Our starting design is an 83-residue helical minibinder, modelled against a PH domain-containing protein from Eubacteriales.

The target: MSDLDETIRVNNQRIIEEWIAALHSLISQVKQWVSSYPQKDSFSAVDLMVNKSEEPVGEYQAPMLILTTDQTPIEIIPVGRFAIGSIGRVDITNHKRSFTLLYSRSKGWLFFDQRKPLTEELFKQMLDALYVTGDPMPKLH

The starting binder: NFDFFKNISKKDAKEFRKKLVKLAKDSGNKKIAKEFEKASDEELFDLAIAFFEQNQELVQKLPKRLRMKVYAYNEELELEEAQ

The binder gathers Ile49, Phe52, Gln56, Tyr71 and Asn74 around one target loop residue, Ile84. Its fifth helix adds salt bridges, from Arg67 to target Glu55 and from Glu75 to target Arg81 and Arg105. Every structure, gain, loss and tie we discuss is computed rather than measured.

## Candidate 1

Modelling p.Glu53Phe/p.Glu75Pro suggests far poorer binding than the starting design. Binder Glu53, in helix 3, had rested against target Ile84 and Gly85, and Glu75 had held two target arginines. Now the binder cannot be placed reliably. Proline removes a charge and may disrupt helix 5, though the bulky phenylalanine could share the blame.

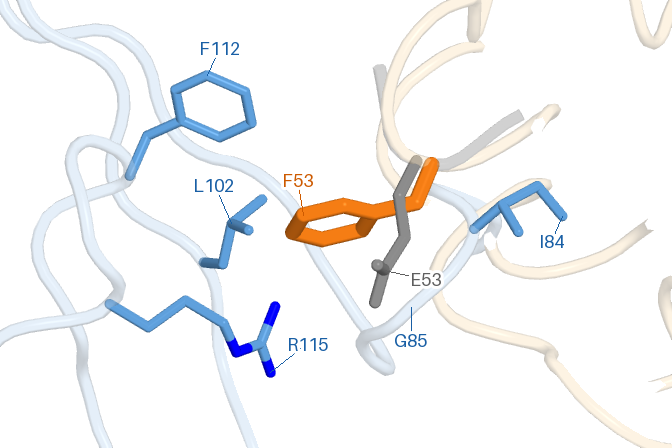
Here p.Glu53Phe is overlaid on the earlier pose, old side chain gray and new orange, with target residues including Ile84, Gly85 and Phe112 in blue. These views use one predicted model apiece and draw its polar contacts as dashes; the description keeps to bonds found in a majority of the models.

## Candidate 2

With p.Gln56Lys/p.Arg67Lys in place, the binder is predicted to bind far worse. Its Gln56, in helix 4, had hydrogen-bonded to the backbone of target Ile84, and its Arg67 had paired with target Glu55. No dependable pose emerges, so we cannot say what either lysine does.

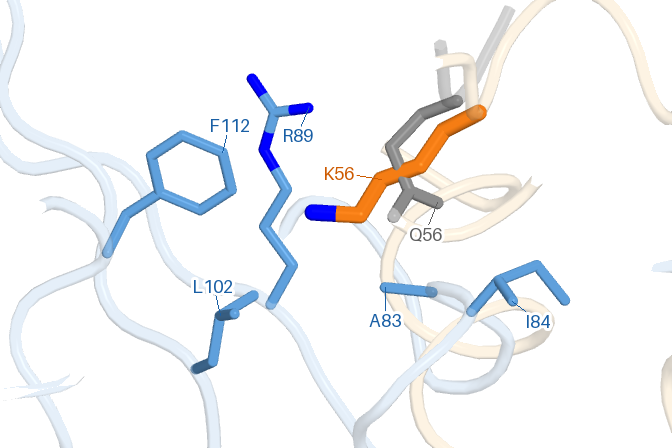
The p.Gln56Lys mutation is overlaid on the earlier pose, near target Ala83, Ile84 and Arg89.

## Candidate 3

When p.Glu53Leu/p.Glu78Lys is introduced, predicted binding declines. Binder position 53 trades target Ile84 and Gly85 for Phe112. In helix 5, position 78 shifts its hydrogen bond from the backbone of target Arg105 to that of Gly85. Binder Glu75 also loses its bridge to Arg105, and binder Met68 leaves target Pro56, which may explain the decline.

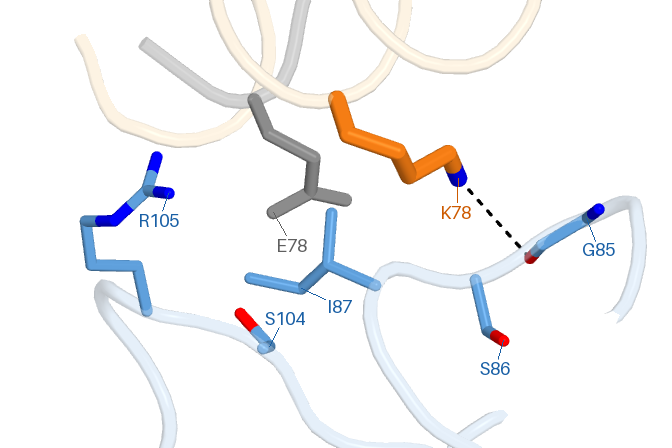
We see p.Glu78Lys beside target Gly85, Ser86, Ile87 and Arg105.

## Candidate 4

Applied to the starting design, p.Gln56Ile/p.Glu75Gln strongly disfavors modelled binding. The pose is uncertain, so we have only chemistry to go on. Isoleucine's side chain cannot hydrogen-bond to target Ile84, and neutral glutamine cannot form salt bridges with target Arg81 and Arg105.

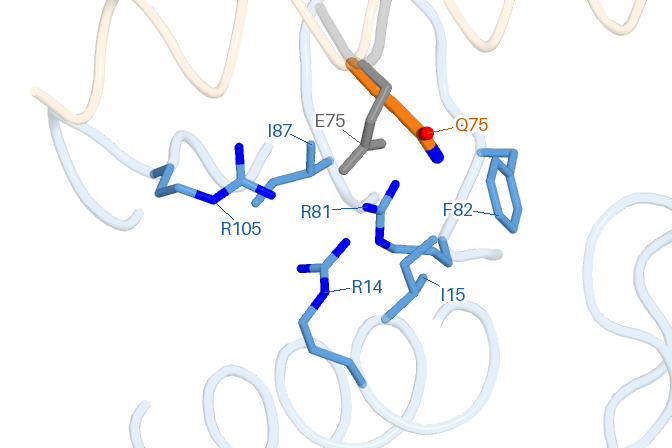
The p.Glu75Gln mutation is overlaid on the earlier pose, near target Arg81 and Arg105.

## Candidate 5

The complex bearing p.Met68Gln/p.Ala82Val is predicted to be looser than the starting one. Both mutations lie in helix 5. Val82 keeps target Arg105 and adds Ser106, but Gln68 gives up methionine's packing against target Glu55 and Pro56. That loss may outweigh the gain.

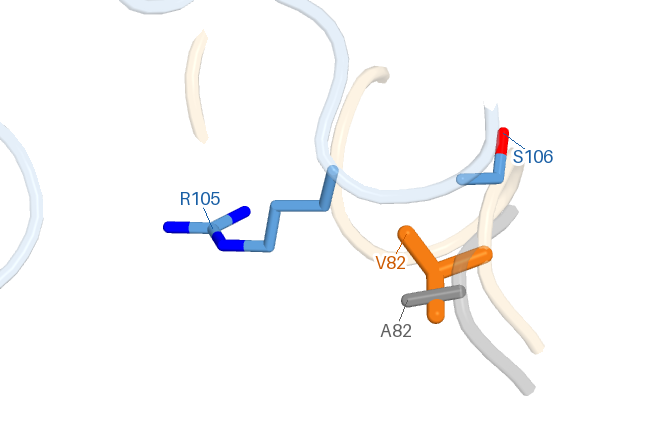
We see p.Ala82Val beside target Arg105 and Ser106.

## Candidate 6

Modelling p.Ile49Phe/p.Met68Phe suggests poorer binding. The target partners stay the same, Ile84 for position 49 in helix 3, and Glu55 and Pro56 for position 68. However, binder Asn74 stops packing against Ile84, so the larger rings perhaps disturb the fit nearby.

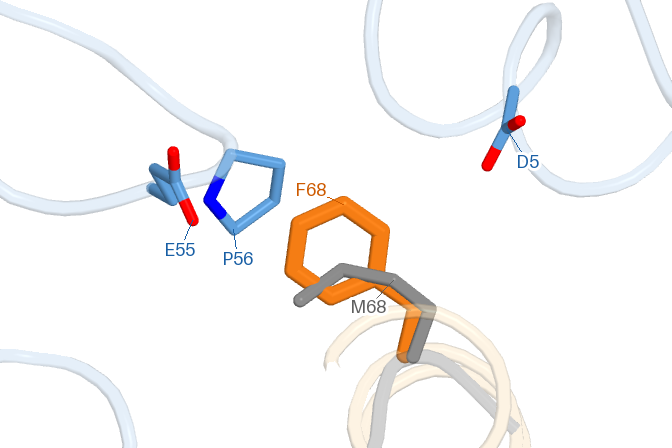
Here p.Met68Phe appears with target Glu55 and Pro56.

## Candidate 7

With p.Glu53Ala/p.Gln56Asn/p.Glu78Ser in place, the binder is predicted to bind better. All three side chains shrink. Ala53 now only grazes the target, while Asn56 preserves glutamine's packing on target Ala83 and Ile84 and its hydrogen bond. Ser78 lets go of target Ser86 and Ile87 but hydrogen-bonds to Arg105, including through the backbone. Less bulk and less negative charge may suit these loops, though we cannot credit one mutation. All three carry forward as the best design so far.

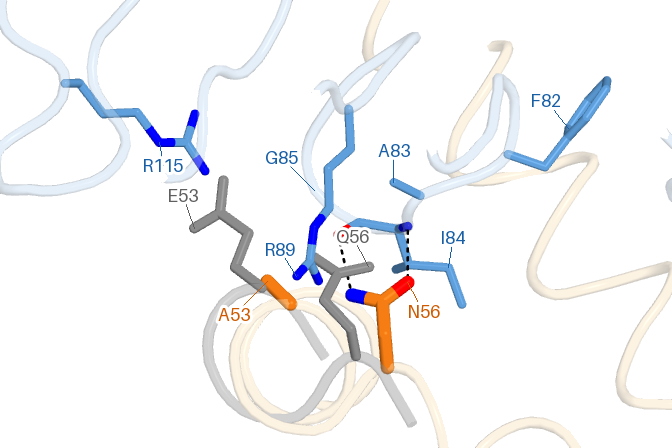
We see p.Gln56Asn/p.Glu53Ala around target Ala83, Ile84, Gly85 and Arg115.

## Candidate 8

When p.Met68Ile/p.Glu75Asp enters this new design, predicted binding falls sharply. Binder position 68 moves from target Glu55 to Pro56. Asp75 keeps the bridge to target Arg81 but loses Arg105, plausibly because it is one carbon shorter than glutamate. New contacts from binder Lys64 and Leu79 do not compensate.

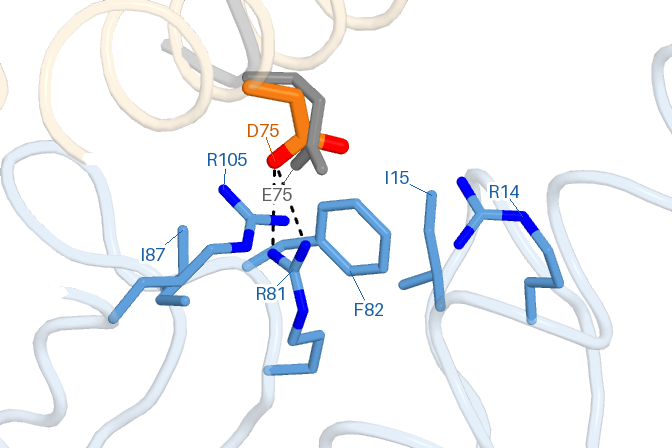
Here p.Glu75Asp appears with target Arg81 and Arg105.

## Candidate 9

Applied to the best design so far, p.Asn1Gly/p.Glu81Arg disfavors computed binding. The binder's first residue has no stable contact either way. In helix 5, Glu81 had hydrogen-bonded to target Ser104 and Ser106. Arginine holds neither, which is the more visible explanation.

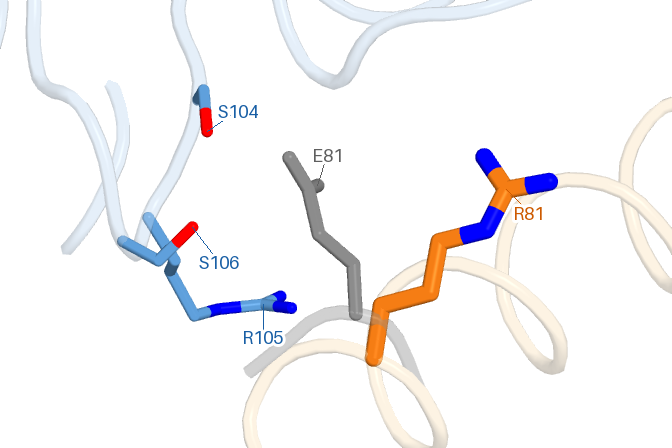
We see p.Glu81Arg near target Ser104, Arg105 and Ser106.

## Candidate 10

The complex bearing p.Val21Ile/p.Val70Leu is expected to be tighter than with the best design so far. Binder position 21, in helix 1, makes no lasting target contact, while position 70, in helix 5, lies against target Ile84 before and after. The contacts leave the gain unexplained, though the extra carbons might fill space at the interface or within the binder. Both mutations are kept.

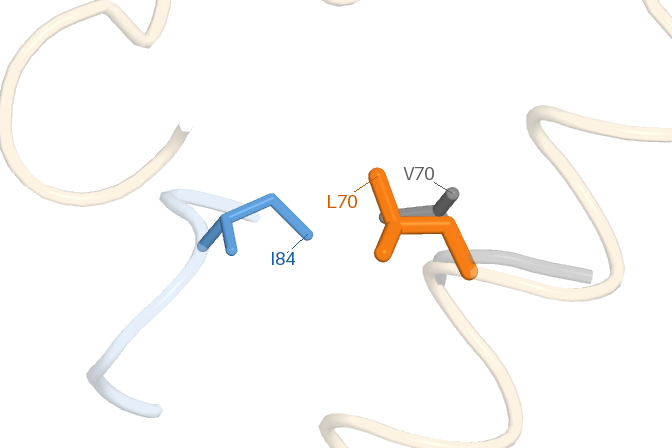
Here p.Val70Leu appears beside target Ile84.

## Candidate 11

Modelling p.Asp3Gly/p.Gln54Glu suggests better binding. In helix 3, Gln54 only brushed target Phe112, whereas Glu54 forms a salt bridge with target Arg115. Binder position 3 holds no steady contact either way, but its loop neighbours settle in, Asn1 on target Ile8 and Phe2 on target Ile15 and Pro56. Glycine's flexibility may permit this. Binder Ser78 loses its backbone hydrogen bond with target Arg105. Either mutation could supply the gain, and both carry forward.

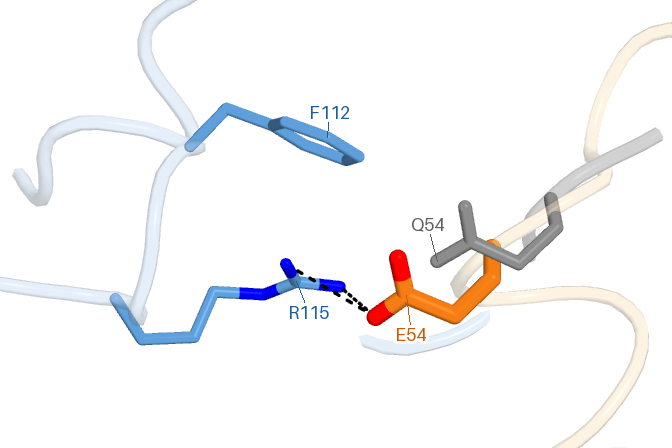
We see p.Gln54Glu with target Phe112 and Arg115.

## Candidate 12

With p.Ala53Gly/p.Leu79Arg added, the updated binder is predicted to bind worse. Position 53 keeps a backbone hydrogen bond to target Arg115, though glycine may destabilize the helix. Arg79, in helix 5, touches target Arg105 as leucine did, but brings two positive charges together. Binder Asn1 also loses target Ile8.

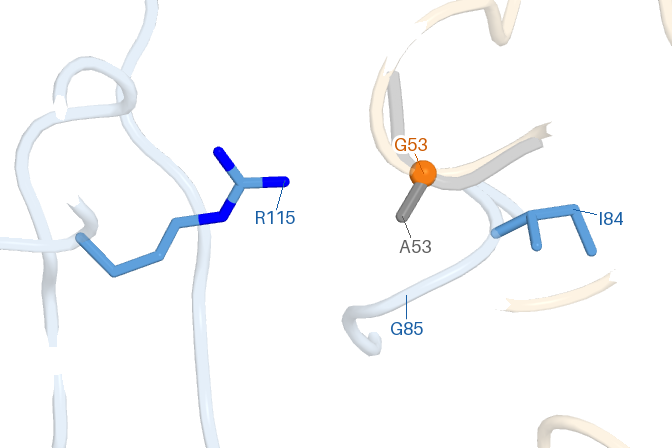
Here p.Ala53Gly appears with target Ile84, Gly85 and Arg115.

## Candidate 13

When p.Ser78Glu/p.Leu79Asp is introduced, computed binding declines. The restored Glu78 replaces serine's hydrogen bond to target Arg105 with one to its backbone, and touches target Ile87. Asp79 swaps leucine's packing for a salt bridge with Arg105. Meanwhile, binder Asn1 and Phe2 lose target Ile8 and Pro56, respectively. So an added charge pair need not improve the whole interface.

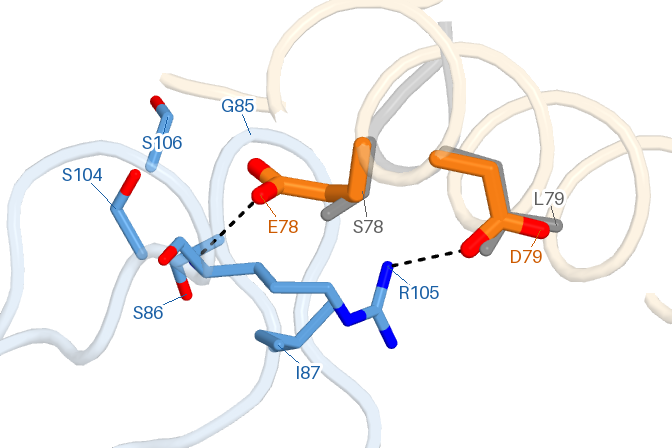
We see p.Ser78Glu/p.Leu79Asp near target Ile87 and Arg105.

## Candidate 14

Applied to the best design so far, p.Glu54Met/p.Tyr71Leu strongly disfavors predicted binding. Met54 forfeits the bridge to target Arg115. Leu71 retains target Phe82 and Ile84 but misses Pro56, which the tyrosine reached. The binder's first two residues also lose target Ile8, Ile15 and Pro56, so several losses probably add up.

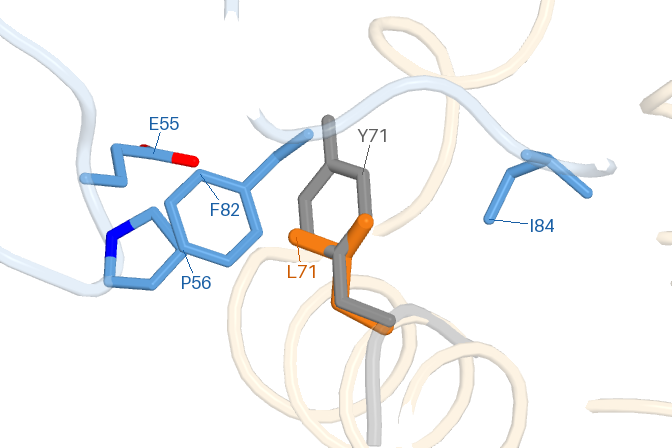
Here p.Tyr71Leu appears with target Pro56, Phe82 and Ile84.

## Candidate 15

The complex bearing p.Asn7Lys/p.Glu80Ala is predicted to be about as tight as with the best design so far. Neither binder position, 7 in a loop or 80 in helix 5, engages the target steadily before or after. Binder Met68 slips off target Glu55 at no evident cost. These mutations are not kept.

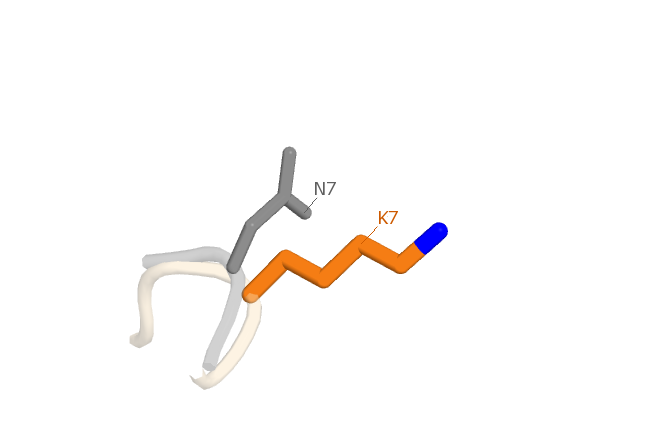
We see p.Asn7Lys, with no target residue close enough to draw.

## Candidate 16

Modelling p.Ala53Val/p.Leu79Glu suggests poorer binding. Val53 touches target Ile84 but loses alanine's backbone hydrogen bond to Arg115, and binder Glu54 loses its bridge there too. Glu79 only skims target Arg14 and Arg105, where leucine had packed against the latter, and binder Asn1 leaves target Ile8. Either mutation could be responsible.

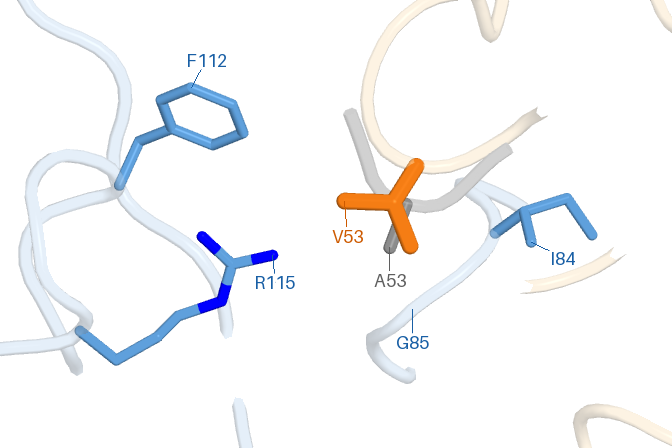
Here p.Ala53Val appears with target Ile84, Phe112 and Arg115.

## What this target wants

The best design overall is candidate 11, with a confidently modelled interface and far better predicted binding than the start. It carries p.Asp3Gly/p.Val21Ile/p.Glu53Ala/p.Gln54Glu/p.Gln56Asn/p.Val70Leu/p.Glu78Ser.

Its sequence: NFGFFKNISKKDAKEFRKKLIKLAKDSGNKKIAKEFEKASDEELFDLAIAFFAENNELVQKLPKRLRMKLYAYNEELSLEEAQ

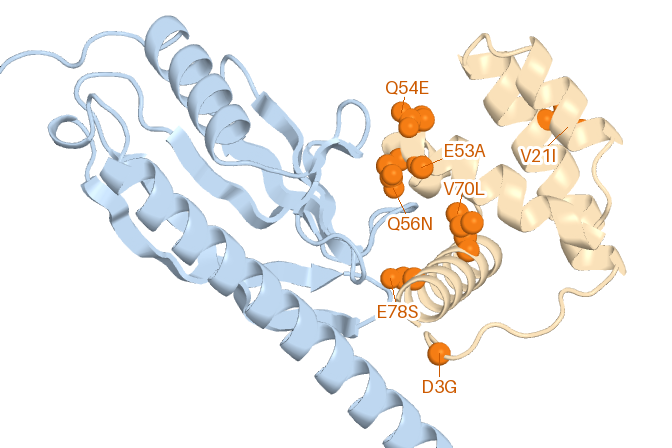
The whole complex shows the target in pale blue and the binder in pale orange, with side chains changed from the start as orange spheres.

The predictions favor a binder that surrounds target Ile84 with hydrophobic side chains at 49, 52 and 70, plus an aromatic at 71 that also spans target Pro56 and Phe82. Asparagines at binder positions 56 and 74 hydrogen-bond to the backbone of the Ile84 loop, while binder Phe2 and Met68 cover target Pro56.

Around this core, they favor complementary charges: binder Glu75 with target Arg81 and Arg105, binder Glu54 with target Arg115, and binder Arg67 with target Glu55. They also favor small residues, alanine at 53 and serine at 78, with leucine at 79 against target Arg105 and glutamate at 81 beside target Ser106.

Because mutations always came in groups, these individual preferences remain inferences. With that caution, the predictions argue against shortening or neutralizing binder Glu75, replacing Met68, losing the amide at 56 or the ring at 71, placing either charge at 79, or putting glycine or something bulkier than alanine at 53.